Client: The target is bacterial 6,7-dimethyl-8-ribityllumazine synthase: MLNIIEGNLKINESNKFAIVVSRFNEFITEKLLDGCIQTLANNGIEMKHVDIIKVPGTFEIPTMAGNLVDLEKYSAIICLGCVVRGETSHYDHICNAVSNEICRLGTESRIPVIFGILTCENIGQAMDRAGGSKGNKGSESALAAIEMVNLLKDIKIVCLS

The starting minibinder is: DVFDFRTAEEIIAFAVRFLKRKRPTSSAAYLQQDFDGLVQLIYELTGKPKSYFEAEIRRRLAQ

Here is the predicted structure of the unmutated complex.
């Protein structure tokens, strides 16, 4: 018999979420934010339990996320940003540095830190994934945050028994 | 695929609406970043010189 443990989308009214969103390429990142907020709301999370922190660019996201983790206030941190190749000669460097640090924050903290950052070859690809033909990465990140919050709670219950 | 937009005009209209909305509260530097990104999106769609679209967006923003 397989013991399969999955996170659901049921809401705990005490759960608080932080969204760290970059201003760079804001016409894209505000669509990510809108999708994230709408999805949290559609899953029963009241906006008074959601803090939105705007940072200048994607490179500033890990610093802010780390500070928010240290507050020990949030059930999950959702990171939203957009990096497009060709706008900077440092595309690979920025993407790697941010991805690695967000991954480290999640593995070293007790809460999910969700990577909702678009890394695209061009602006059209980014728009496609910010509410276009390929969905909304912000919405997907909100669902992942809720699922991970619940999964981590369930692991403590199931694996202690 | 191009996000919801079918024509350069749709992107121009979106760009003007977005920039007008942000202009009262956003710094000139952030507005320029968004302007440049929106013009690049039109270029990706059309392949036509950016200067025409830059001029058209600026003209509509002045209205």

Consultant: Every structure and binding outcome here is a computer prediction rather than a measurement.

Client: What does the step with binder swaps D34→G and L41→D do?

Consultant: In helix 2, D34 hydrogen-bonds to the backbone of target E26 and F27, while L41 rests against target I123 and M127. The pair is predicted to be very damaging. No reliable pose emerges, perhaps because glycine forfeits those bonds and aspartate brings charge to a hydrophobic patch.

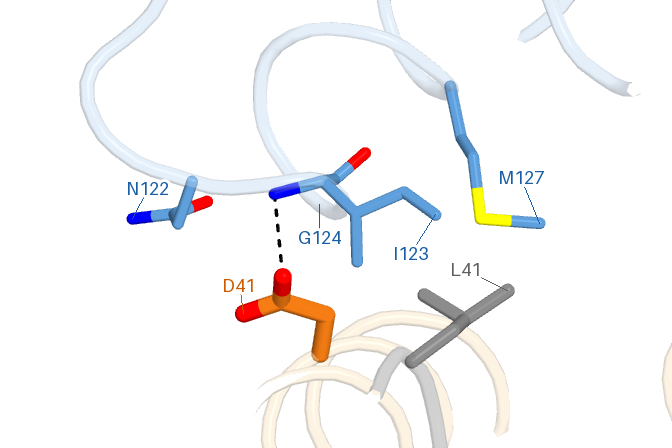
L41→D beside target I123 and M127, with the old side chain gray, the new orange and target residues blue. In every panel, a dashed line is a polar contact in that particular model; the text counts only contacts that most of the models share.

Client: What about F3→A with Q33→S?

Consultant: Loop residue F3 touches target K31, M127 and G131; Q33, in helix 2, touches target F24. The calculation favors this variant, making it the incumbent. A3 only grazes the target and S33 keeps its contact, while binder V2 and Y30 gain target G131 and P56 respectively. Neither swap can be credited alone.

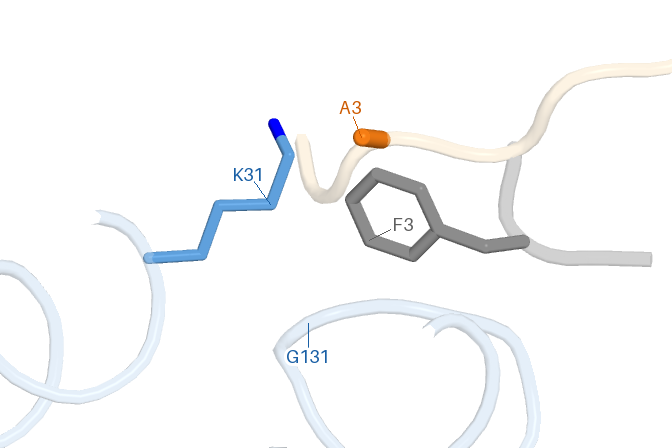
F3→A near target K31 and G131, with the old binder overlaid on the new pose.

Client: And F5→P with D34→N?

Consultant: Loop residue F5 leans on target M127, and D34 holds the target backbone. By the model, binding is far less likely. With no dependable pose, the cause is unclear.

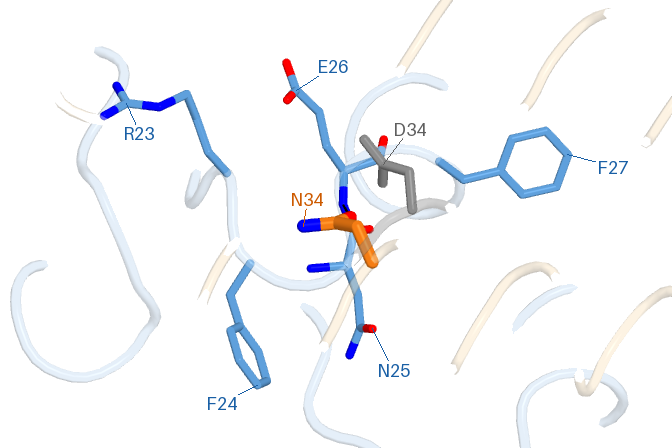
D34→N beside target E26 and F27.

Client: How do R21→P, S33→Q and L38→F fare?

Consultant: R21, in helix 1, forms a salt bridge with target E30; S33 and L38, in helix 2, meet target F24 and F27 respectively. The trio is strongly disfavored by the calculation. Its placement is uncertain; proline may disrupt the helix, or phenylalanine may crowd the interface.

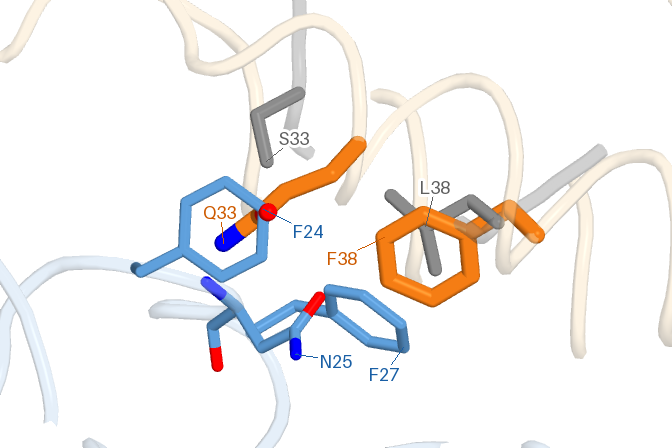
L38→F and S33→Q overlaid on the earlier pose, near target F24, N25 and F27.

Client: What of D4→N with Y30→D?

Consultant: Loop residue D4 has no steady partner; Y30, in helix 2, touches target R23 and P56. This step is predicted to be harmful. No convincing complex forms to show why.

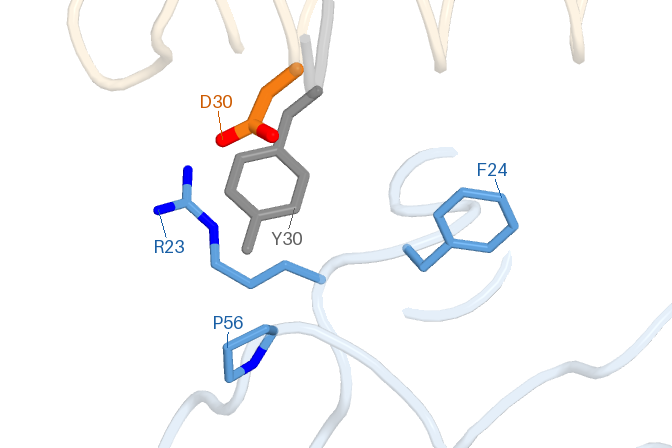
Y30→D overlaid on the earlier pose, near target R23 and P56.

Client: Suppose L38→Y, Q40→M and E44→D come together?

Consultant: Along helix 2, L38 meets target F27, Q40 meets target I123, and E44 hydrogen-bonds to the backbone of target I123 and G124. The set is predicted to be very harmful. The pose is unresolved; tyrosine may be too bulky, or aspartate too short.

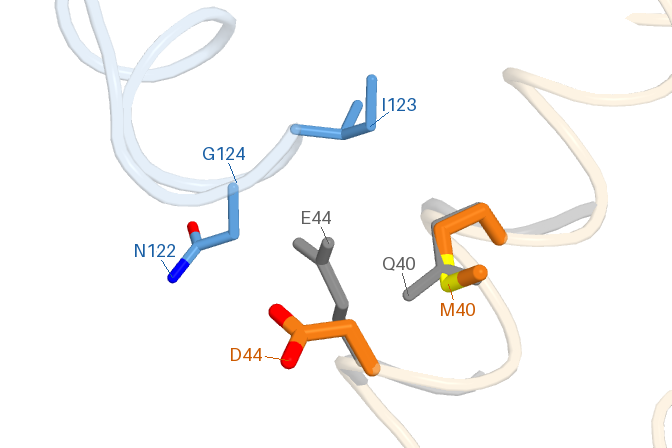
E44→D and Q40→M overlaid on the earlier pose, near target N122, I123 and G124.

Client: And D34→N alone?

Consultant: D34 bonds to the target backbone but sits near the like charge of target E26. The calculation disfavors the swap and finds no trustworthy pose. In this background, aspartate's stronger hydrogen bonding may outweigh the repulsion.

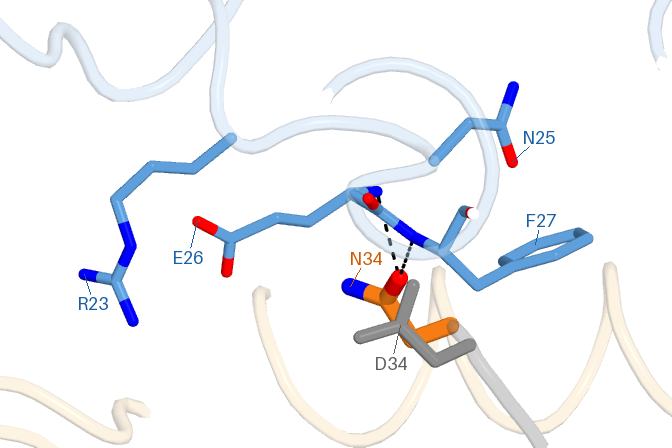
D34→N near target N25, E26 and F27.

Client: What about S33→Q, D34→N and I42→G?

Consultant: S33 touches target F24, D34 holds target E26 and F27, and I42, also in helix 2, has no steady contact. The combination is predicted to be advantageous and becomes the incumbent. Q33 adds hydrogen bonds to target N25, N34 keeps the backbone bonds without repulsion, and binder Y30 trades target P56 for a hydrogen bond to target E26. Since asparagine alone fares worse, its value seems to depend on the accompanying swaps.

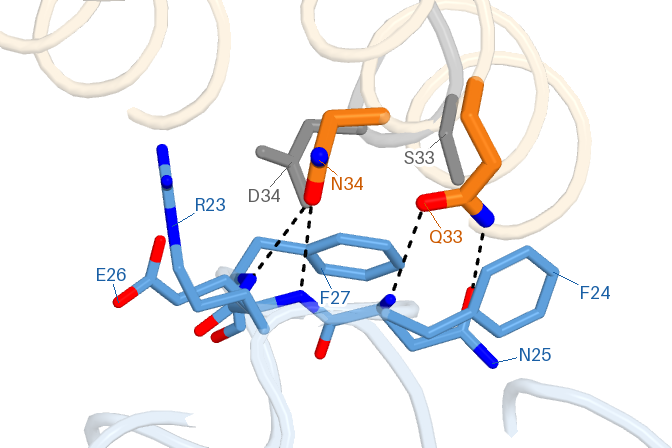
D34→N and S33→Q beside target F24, N25, E26 and F27.

Client: How does F14→R fare?

Consultant: F14, in helix 1, lies against target F27 and K31. The model makes binding much less likely. Arginine puts positive charge near that lysine, and binder K22 loses its bridge to target E30. Repulsion and lost aromatic packing probably both contribute.

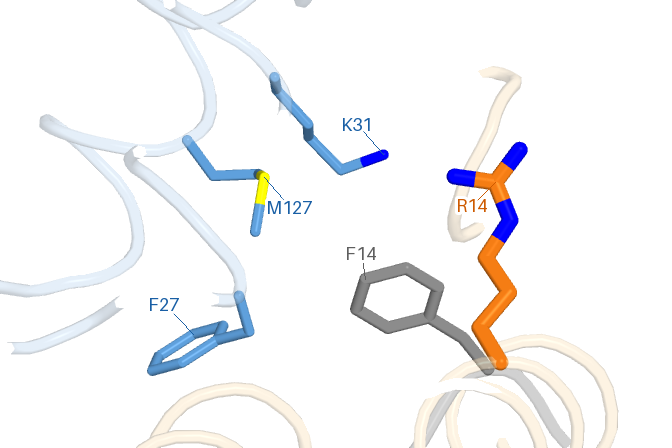
F14→R among target F27, K31 and M127.

Client: And E44→T?

Consultant: E44 touches target N122 and bonds to the backbone of target I123 and G124. The swap is predicted to be damaging. Threonine keeps only packing against I123, which binder Q40 no longer touches. It is probably too short to make the backbone bonds.

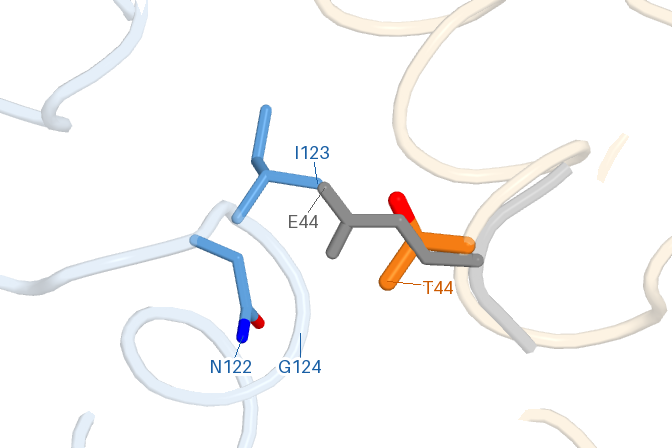
E44→T beside target N122, I123 and G124.

Client: What does F14→E with K22→L do?

Consultant: F14 covers target F27 and K31; K22, also in helix 1, forms salt bridges with target E26 and E30. The calculation strongly disfavors the pair. No clear pose remains, plausibly because both aromatic packing and charge pairing are removed.

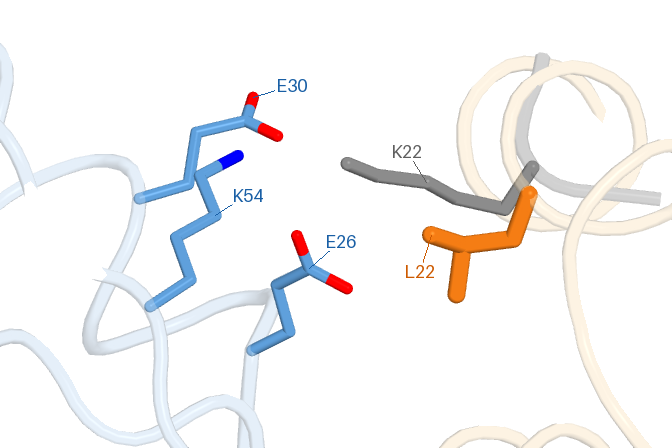
K22→L near target E26, E30 and K54.

Client: And Y30→D by itself?

Consultant: Y30 now touches target R23 and hydrogen-bonds to target E26. This swap is predicted to be helpful and joins the incumbent. D30 forms a salt bridge with that arginine, the likely benefit, while binder K22 and N34 gain packing against target E26. The earlier loss with this swap may reflect D4→N or the different background.

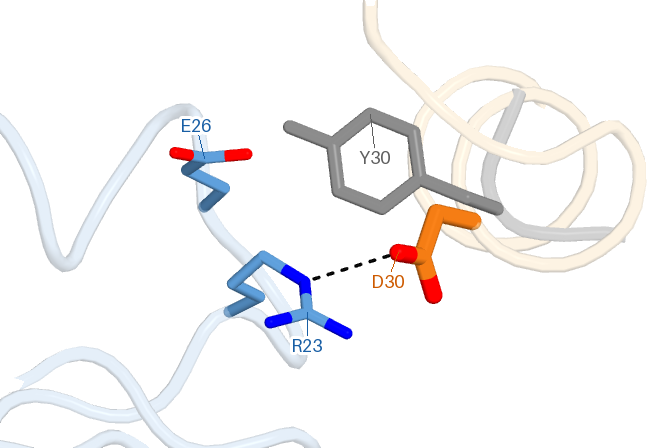
Y30→D beside target R23 and E26.

Client: What about V2→L with Q40→L?

Consultant: Loop residue V2 now touches target K31, and Q40 touches target I123. Together the swaps are predicted to be highly damaging. L40 keeps its contact, but L2 has no steady partner. Binder K22 loses both salt bridges, which a new one from binder R23 to target E26 apparently cannot offset.

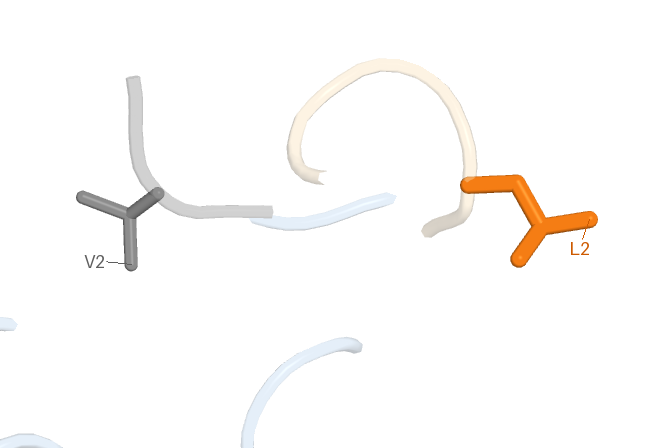
V2→L, with the old binder overlaid on the new pose and no target residue close enough to draw.

Client: And Q33→Y with G37→W?

Consultant: Q33 engages target F24 and N25; G37, in helix 2, just brushes target F27 and I123. This variant is far less likely to bind, by the model. It finds no settled position; tryptophan may not fit where glycine allows close approach.

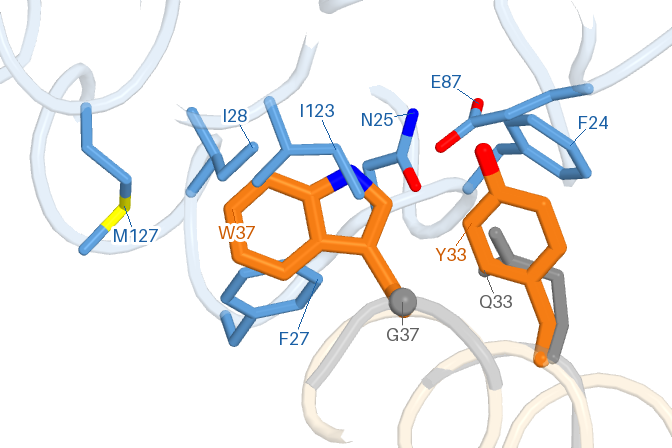
G37→W and Q33→Y overlaid on the earlier pose, near target F24, N25, F27 and I123.

Client: How about V2→W, K22→H and N34→V?

Consultant: V2 meets target K31, K22 pairs with target E26 and E30, and N34 bonds to the target backbone. The step is predicted to be severely harmful. No credible pose results; valine's side chain cannot hydrogen-bond, and mostly neutral histidine probably replaces lysine poorly.

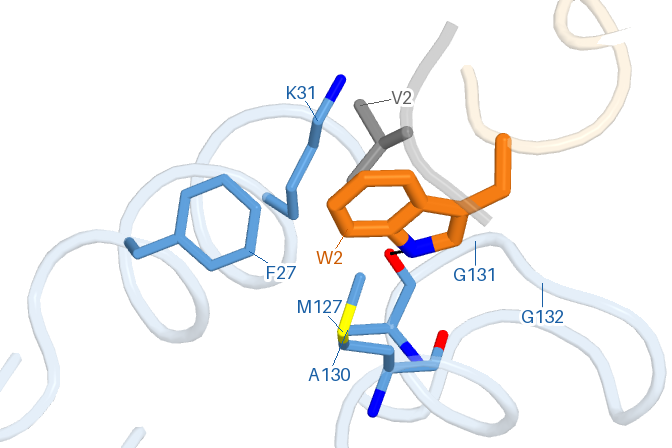
V2→W near target K31, M127 and G131.

Client: What of F18→L with E44→W?

Consultant: F18, in helix 1, lies across target E26, F27 and E30; E44 holds the backbone of target I123 and G124. The pair is heavily disfavored by the calculation. The geometry is uncertain, but losing either the ring or the carboxylate could matter.

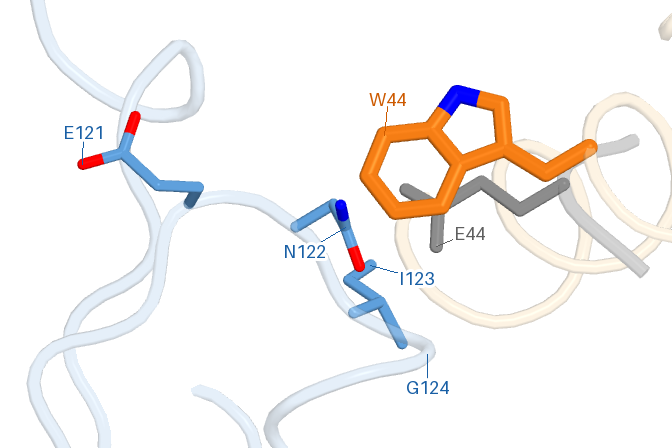
E44→W overlaid on the earlier pose, near target N122, I123 and G124.

Client: And F5→P with I11→V?

Consultant: F5 rests on target M127; I11, in helix 1, has no steady target contact. The model makes binding more likely, so this becomes the incumbent. P5 keeps the methionine contact, and binder A3 gains a backbone hydrogen bond to target K31. Proline may steady the loop, though valine's contribution cannot be separated.

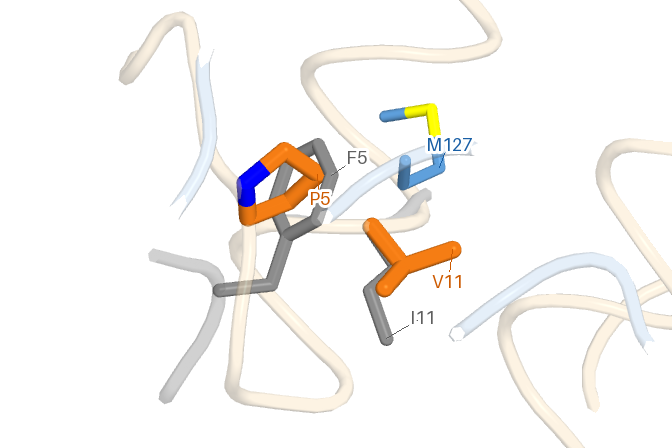
F5→P and I11→V, shown with target M127.

Client: What does N34→H do?

Consultant: N34 nestles against target E26 and F27, bonding to their backbone. The swap is predicted to be very damaging. No reliable pose appears; the ring probably fits this spot poorly.

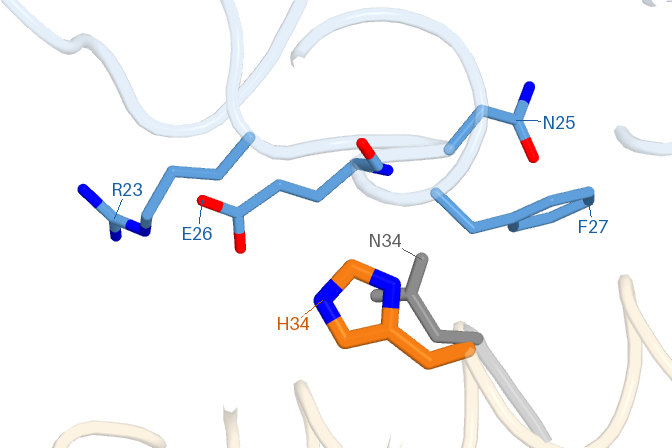
N34→H overlaid on the earlier pose, near target E26 and F27.

Client: And N34→V with L38→K?

Consultant: Both old residues touch target F27, with N34 also supplying the backbone bonds. The calculation disfavors this sharply. The complex is unresolved, perhaps because valine gives up those bonds and lysine puts charge in a nonpolar contact.

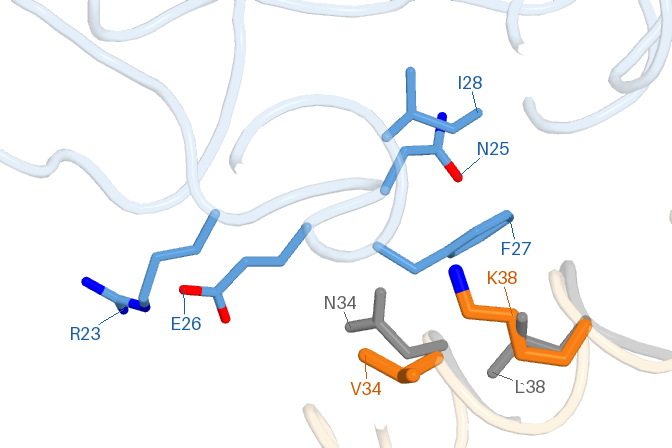
N34→V and L38→K overlaid on the earlier pose, near target E26, F27 and I28.

Client: Which design ranks highest overall?

Consultant: The incumbent carrying F3→A, F5→P, I11→V, Y30→D, D34→N and I42→G, with Q33 restored. By the model, it is far more likely to bind than the start and has a confident interface. Its sequence is: DVADPRTAEEVIAFAVRFLKRKRPTSSAADLQQNFDGLVQLGYELTGKPKSYFEAEIRRRLAQ

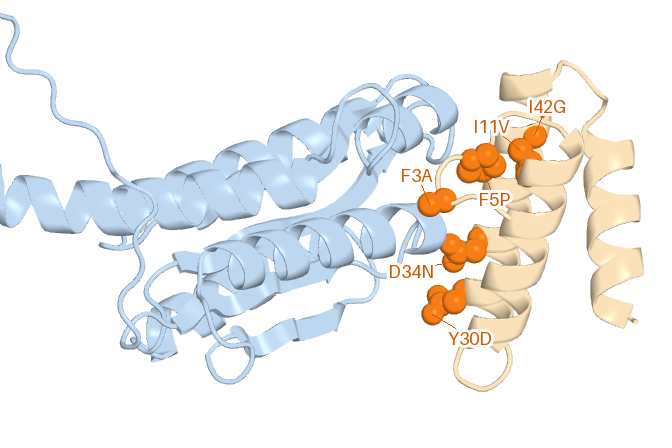
The final complex, with the target pale blue, the binder pale orange and side chains differing from the start as orange spheres.

Client: So what does this target want from a binder?

Consultant: The predictions favor a hydrophobic center, with binder F14, F18 and L38 around target F27, and binder L41 on target I123 and M127. Of these, only F14 is varied alone.

On either side, they favor hydrogen bonds to the target backbone: glutamate at binder position 44, and a small polar residue at 34, best as asparagine accompanied by Q33 and G42. They also favor complementary charges at the rim, with binder R21 and K22 facing the target's E26 and E30 patch, and binder D30 facing target R23.

They argue against charge in the hydrophobic center, histidine at 34 and shortening at 44. Combined swaps also suggest avoiding bulk at 37 or 38, valine or glycine at 34, and loss of binder K22's salt bridges.